# Mutations in a minibinder against translation initiation factor IF-3

The target is translation initiation factor IF-3 from Fusobacteriota, possibly a single domain of it.

Target sequence: MNHDIKEKEVRLIGKDGEQLGILSIKEALQIAEENRLDLVEVASNSKPVVCKILDYGKFRYEKGKKEKESKKKQKIQVLKEIKLKPRIDKHDLEVKTKRIEEFLEKDFKIKVTVTLFGRERAHGDLAVKILDDISNNFKDRAIIEKSYGSNESQKYIMISATK

Starting minibinder: SRRERLVDALLDLIARAGATRDPYEQDRILDAFDRYKAAVTDPYDLQIVKDLEFVAEYWIKENQ

Predicted structure:
Amino acid sequence: MNHDIKEKEVRLIGKDGEQLGILSIKEALQIAEENRLDLVEVASNSKPVVCKILDYGKFRYEKGKKEKESKKKQKIQVLKEIKLKPRIDKHDLEVKTKRIEEFLEKDFKIKVTVTLFGRERAHGDLAVKILDDISNNFKDRAIIEKSYGSNESQKYIMISATK
Amino acid sequence: SRRERLVDALLDLIARAGATRDPYEQDRILDAFDRYKAAVTDPYDLQIVKDLEFVAEYWIKENQ
């Protein structure tokens, strides 16, 4: 910001977004002062660096706000759902497990769901057992979040890649 | 250089954002940043696109 900028020349964006071209740091600071605003480095990876004339306090607030939003959100990922029957056989379980592996390699988030119908709702232990077996299979290579609450009709896990 | 041409194009988008209050043009400008993010493979250049995208977003919000 302002006198902390160590470049001799900057590529300047004016207060209204206009391109002012490549200017000396002295000229850029003078324009910022004339507008009672700040000279702020907005892109450091270019040569000359890109600066904009703006209100630094407001810009910093909005940038900090966006960074907090990004930290609270995990990266937006494609969510894939894999549905299982409570009495899934070994072969079909192997097929579903391989699909989970493929989705993890693509950095997808996977919801693995067991839905219980009719009298099966009294046998939620079957759903939990299958989901726990899958969870144990992936415990060393994925992040697992279990949702086994009091819902009699549905139990699920969420699987995502480790960092 | 390729980097200079990239920066020139992105600054032109920001200047267009400054010249308009039309929400459809503003959306087209932000769509253009998305296309640059998808097209650029160099991580150093990608950071330039992201930094200038934020500038465009910030300024569009202020220009409302």

All structures and binding effects described here are computational predictions, and none comes from experiment.

## Packing along binder helices 1 and 3

The first mutant combines V7I, D12Y and I48L. In the starting design, which serves as the reference, Val7 packs against target Arg11, Asp12 grazes Gln19, and Ile48 rests on the target loop at Asn45 and Ser46. Computed binding falls sharply. Ile7 and Tyr12 make much the same contacts as their predecessors, but Leu48 leaves the loop and only brushes Ala43, while binder Tyr44 loses its backbone hydrogen bond to Asn45. Poorer packing on this loop is a possible cause.

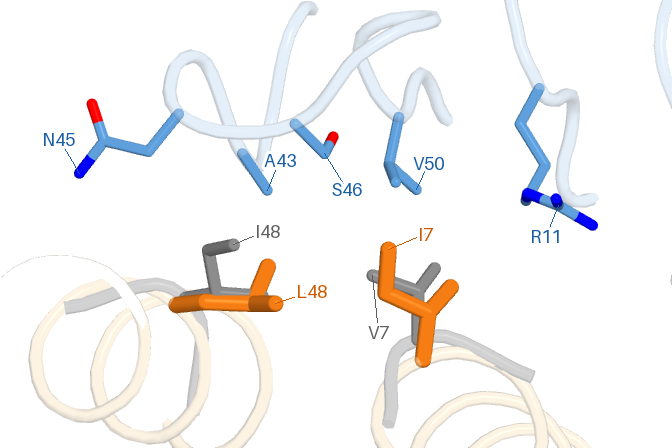
V7I and I48L near target Arg11, Ala43, Asn45 and Ser46, with old side chains in gray, new ones in orange and target residues in blue. The close-ups each come from a single predicted structure, whose polar contacts are dashed; a bond that most other predictions lack is treated as absent in the text.

L11Q, Y44N and D51P alter both helices. Binder Leu11 lies across target Arg11, Ile13 and Gln19, Tyr44 meets Asn45, and Asp51 sits against Ala43. This mutant is far less likely to bind, by the model, and has no reliable placement on the target. Glutamine may suit the nonpolar contact with Ile13 poorly, and proline may distort helix 3.

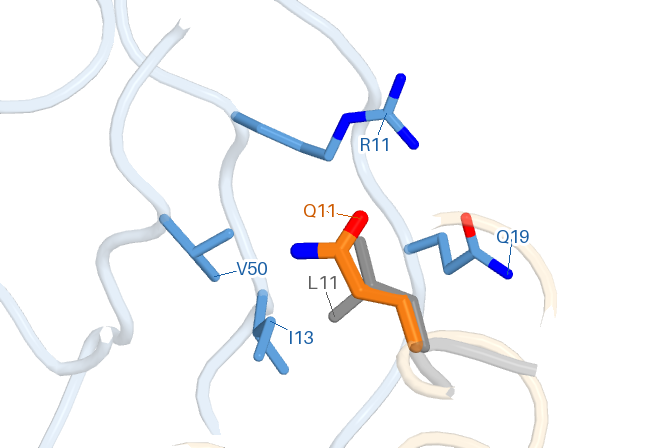
L11Q superposed on the reference pose, with target Arg11, Ile13, Gln19 and Val50.

L11N comes with V55I and Y58P. Besides Leu11, these replace Val55, which packs on target Val42 and Lys52, and Tyr58, which lies against Lys58, Phe59 and Glu62 of a target helix. The set is predicted to be strongly deleterious, and the binding mode becomes uncertain. It again pairs a polar residue at position 11 with a helical proline, so their effects cannot be separated.

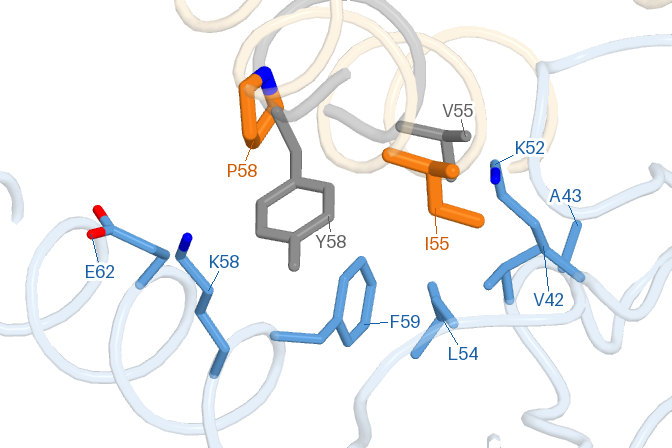
V55I and Y58P superposed on the reference pose, with target Val42, Lys52, Lys58, Phe59 and Glu62.

D51W changes only the helix 3 aspartate that contacts target Ala43. Computed binding drops steeply, leaving no dependable model of the complex. The indole ring is probably too large for a position so close to the target strand.

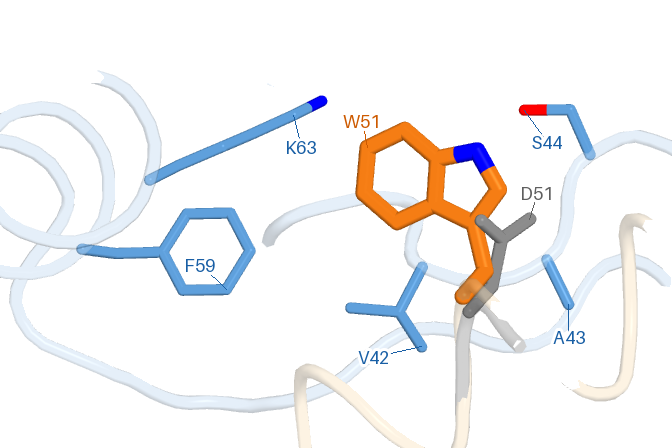
D51W with target Val42, Ala43, Ser44, Phe59 and Lys63.

## Around target Arg11, Asn45 and Glu62

D8E, I14S and K61R are made together. Binder Asp8 forms a salt bridge with target Arg11, Ile14 packs on Ile13, and Lys61 pairs with Glu62 near the like-charged Lys65. The combination is expected to hurt badly, and the model cannot position it with confidence. Both charges are conserved, which makes the loss of hydrophobic bulk at position 14 a plausible, though unproven, cause.

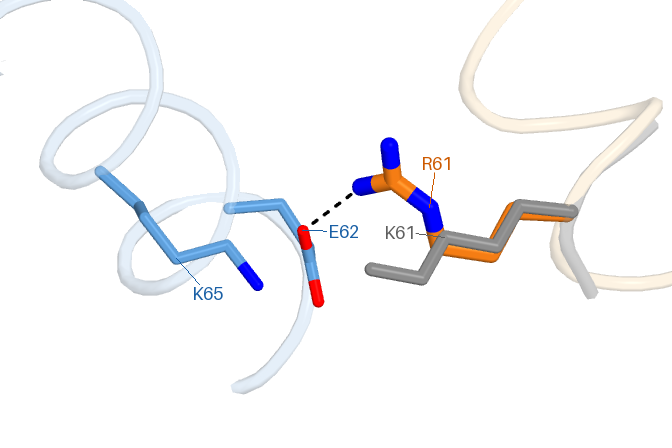
K61R with target Glu62 and Lys65.

V7L, D8N and F54Y change the two binder residues facing target Arg11, along with the phenylalanine that packs on Phe59, Glu62, Lys63 and Lys66. Computed binding goes down by a wide margin. Leu7 additionally reaches target Val50, and Asn8 gives up the salt bridge, which binder Glu4 takes over. Tyr54 hydrogen-bonds to the backbone of Phe59 and Lys63 but no longer packs on Glu62. Its hydroxyl may displace the ring, although these contacts do not clearly explain the decline.

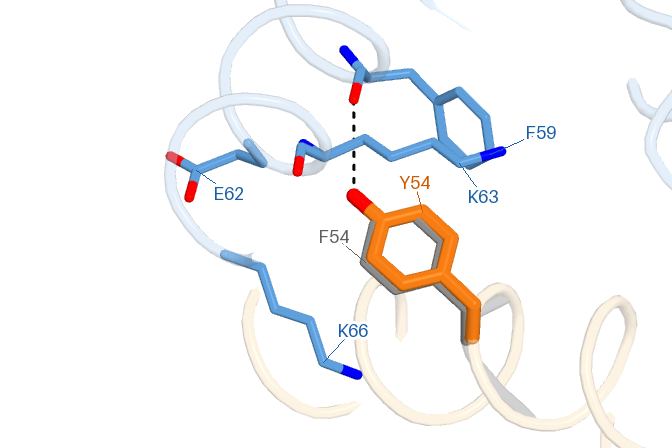
F54Y with target Phe59, Glu62, Lys63 and Lys66.

D8W alone replaces the aspartate paired with target Arg11. It is predicted to be neutral, and the reference stands. Trp8 packs on target Gln19 instead, and binder Val7 loses contact with Arg11. The salt bridge thus appears dispensable, at least when new packing takes its place.

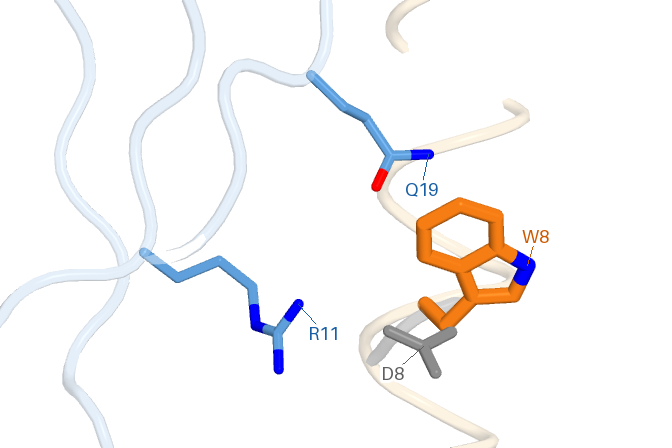
D8W with target Arg11 and Gln19.

Y44E replaces the helix 3 tyrosine that packs on target Asn45 and hydrogen-bonds to it through the binder backbone. Computed binding is essentially unchanged, so the mutation is not kept. Glu44 makes only glancing contact with Asn45, suggesting that this interaction contributes little and is unlikely to account for the first mutant's result.

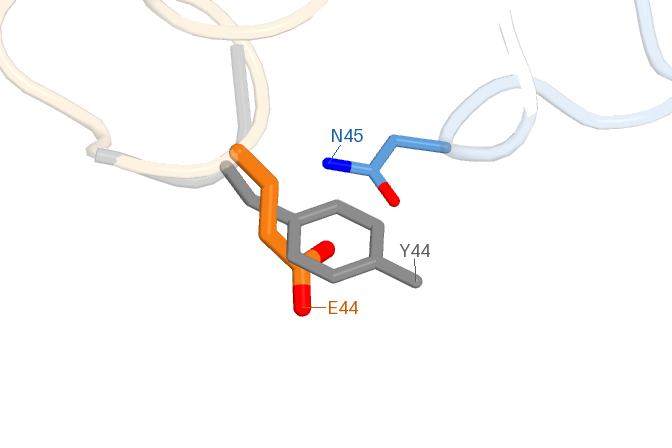
Y44E with target Asn45.

## Contacts with the target helix and loops

The next mutant carries D12S, E57H and W59K. Binder Asp12 grazes target Gln19, Glu57 forms a salt bridge with Lys66, and Trp59 packs on Asp16 and Lys52. The set is predicted to be beneficial, and it becomes the reference. Ser12 hydrogen-bonds to Gln19, His57 only skims Lys66, and Lys59 retains the Asp16 contact alone. The new hydrogen bond or the removal of a bulky ring beside the target loop could be responsible.

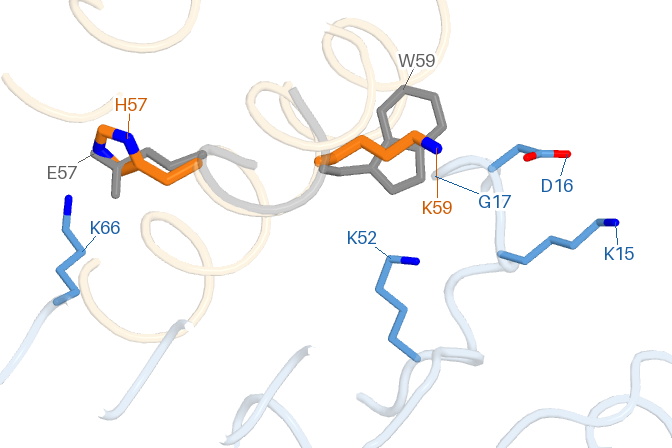
W59K and E57H with target Asp16, Gly17, Lys52 and Lys66.

Y58K replaces the binder ring lying against target Lys58, Phe59 and Glu62. The mutant is much less likely to bind, by the model. The new lysine contacts only Glu62. Elsewhere, binder Lys61 loses its salt bridge and Tyr44 its packing on Asn45, while Ile14 reaches Gly17. Lysine probably cannot replace the broad aromatic surface, and it brings positive charge to a lysine-rich helix.

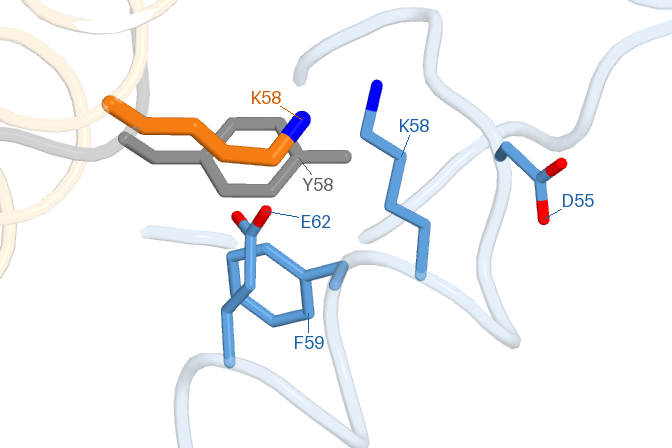
Y58K with target Asp55, Lys58, Phe59 and Glu62.

H57E returns glutamate to a position where histidine only skims target Lys66. Computed binding stays about level, and His57 is retained. The salt bridge re-forms and binder Leu52 gains contact with target Val50, with no evident benefit. The earlier gain therefore more likely arose at position 12, position 59 or both.

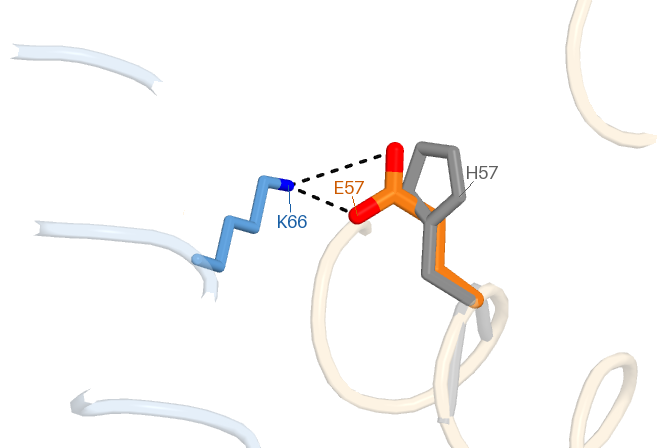
H57E with target Lys66.

Y44Q places an uncharged amide where tyrosine meets target Asn45. It is expected neither to help nor to hurt, and Tyr44 stays. Gln44 makes little contact with Asn45, and binder Tyr24 now touches target Lys85. As with glutamate, the result suggests that position 44 is tolerant.

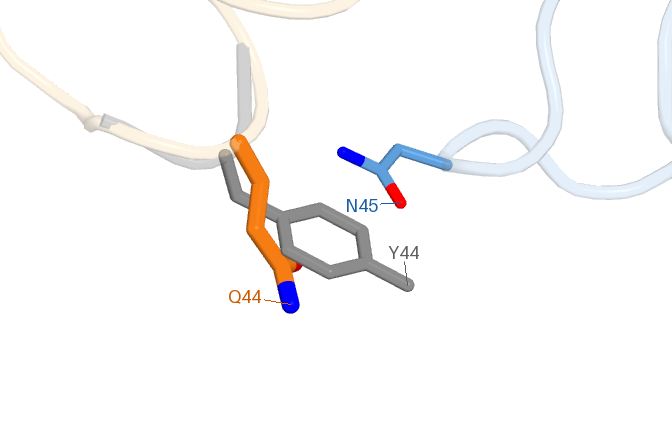
Y44Q with target Asn45, the reference binder superposed on the mutant pose.

## Around the target loop from Asp16 to Gln19

S12A, A15Q and G18L all lie in helix 1. Ser12 hydrogen-bonds to target Gln19, while Ala15 and Gly18 lightly touch Gly17 and Asp16, respectively. Together the mutations are predicted to be highly deleterious. Ala12 loses the hydrogen bond, and Gln15 forms one to Gln19 instead. Leu18 packs on Asp16 and Gly17, binder Lys59 loses Asp16, and Gln47 gains packing on Asn45. The larger side chains may crowd the loop despite adding contacts.

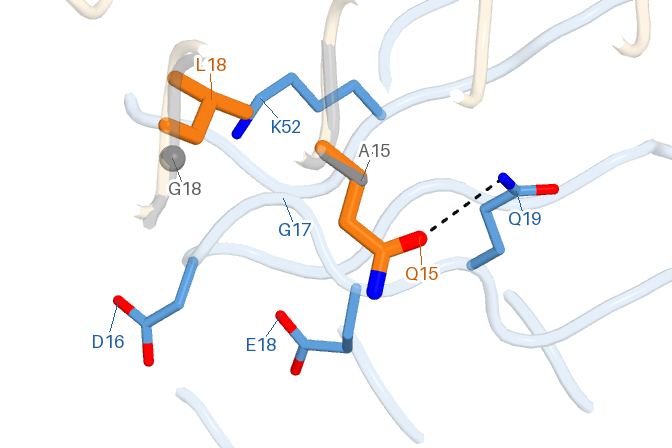
G18L and A15Q with target Asp16, Gly17, Gln19 and Lys52, the reference binder superposed on the mutant pose.

D8W is next combined with Q47Y and F54H. Binder Asp8 pairs with target Arg11, Gln47 brushes Asn45, and Phe54 packs along the target helix. Computed binding falls heavily, and no trustworthy pose emerges. Because D8W was neutral in the starting design, suspicion falls on the bulkier Tyr47 or the more polar His54.

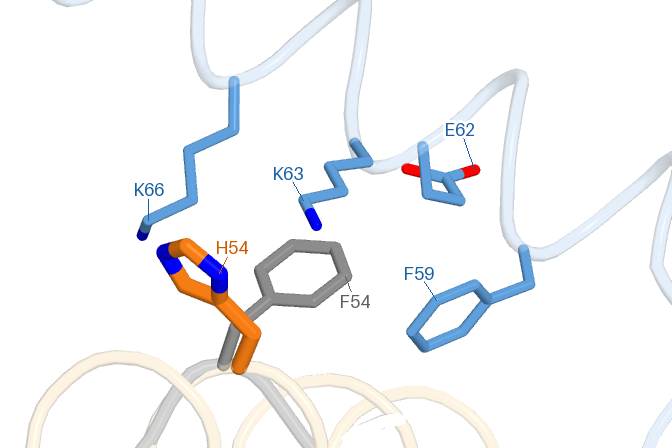
F54H superposed on the reference pose, with target Phe59, Glu62, Lys63 and Lys66.

K59L changes the helix 3 lysine that contacts target Asp16. Computed binding goes up, and this mutant becomes the reference. Leu59 packs on Asp16, Gly17 and Lys52. A compact nonpolar side chain appears to fit between the loop and the strand, and it avoids placing positive charge near Lys52.

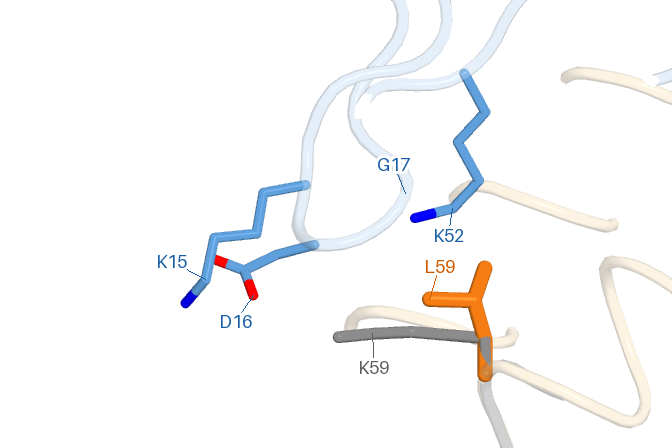
K59L with target Asp16, Gly17 and Lys52, the earlier binder superposed on the mutant pose.

I14H, A15K and I48M replace residues that respectively pack on target Ile13, graze Gly17, and rest on Asn45 and Ser46. The set is expected to hurt severely. His14 only brushes Ile13 and Gly17, Lys15 makes a backbone-to-backbone hydrogen bond with Gly17, and Met48 keeps the loop contacts. Binder Leu52 and Tyr58 gain contacts with target Val50 and Leu54, but Lys61 loses its salt bridge. Weaker packing on Ile13 would fit the earlier mutant containing I14S, though neither isolates that position.

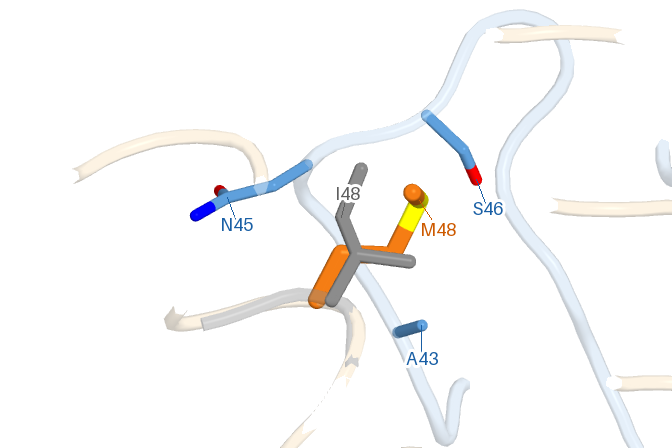
I48M with target Ala43, Asn45 and Ser46.

## The interface as a whole

The best design carries D12S, E57H and W59L relative to the start. It is far more likely to bind than the starting design, by the model, and its interface is predicted with confidence.

Final minibinder: SRRERLVDALLSLIARAGATRDPYEQDRILDAFDRYKAAVTDPYDLQIVKDLEFVAHYLIKENQ

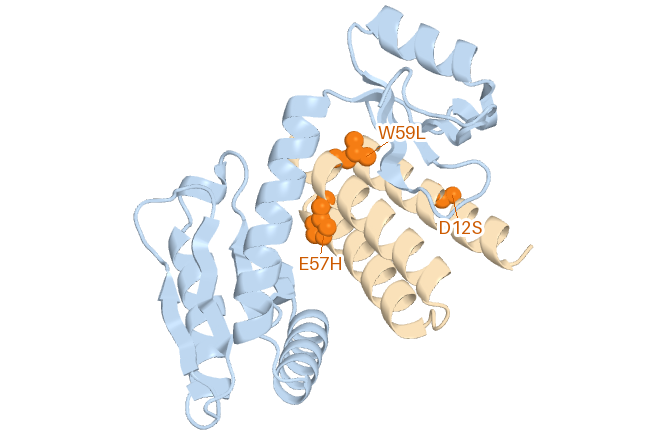
The final complex, with the target in pale blue, the binder in pale orange and side chains that differ from the start as orange spheres.

The predictions favor a largely nonpolar contact surface with closely matched side-chain sizes. Single mutations support the aromatic binder Tyr58 against the target helix, leucine over lysine at position 59 beside target Asp16, Gly17 and Lys52, and a modest side chain such as Asp51 opposite Ala43. Combined mutations give less direct support for Leu11 and Ile14 on target Ile13, Ile48 on the Asn45 loop, Phe54 against target Phe59, and small residues at binder positions 12, 15 and 18. Binder Val55 on target Val42, and the salt bridges from binder Lys61 and Glu62 to target Glu62 and Lys58, persist but are not tested individually.

Binder positions 8, 44 and 57 tolerate the single substitutions tried, even when a salt bridge or hydrogen bond is lost. The predictions disfavor tryptophan at position 51 and lysine at position 58. More tentatively, they argue against proline within helix 3, polar replacements at positions 11, 14 and 54, and added bulk where helix 1 faces the Asp16 loop.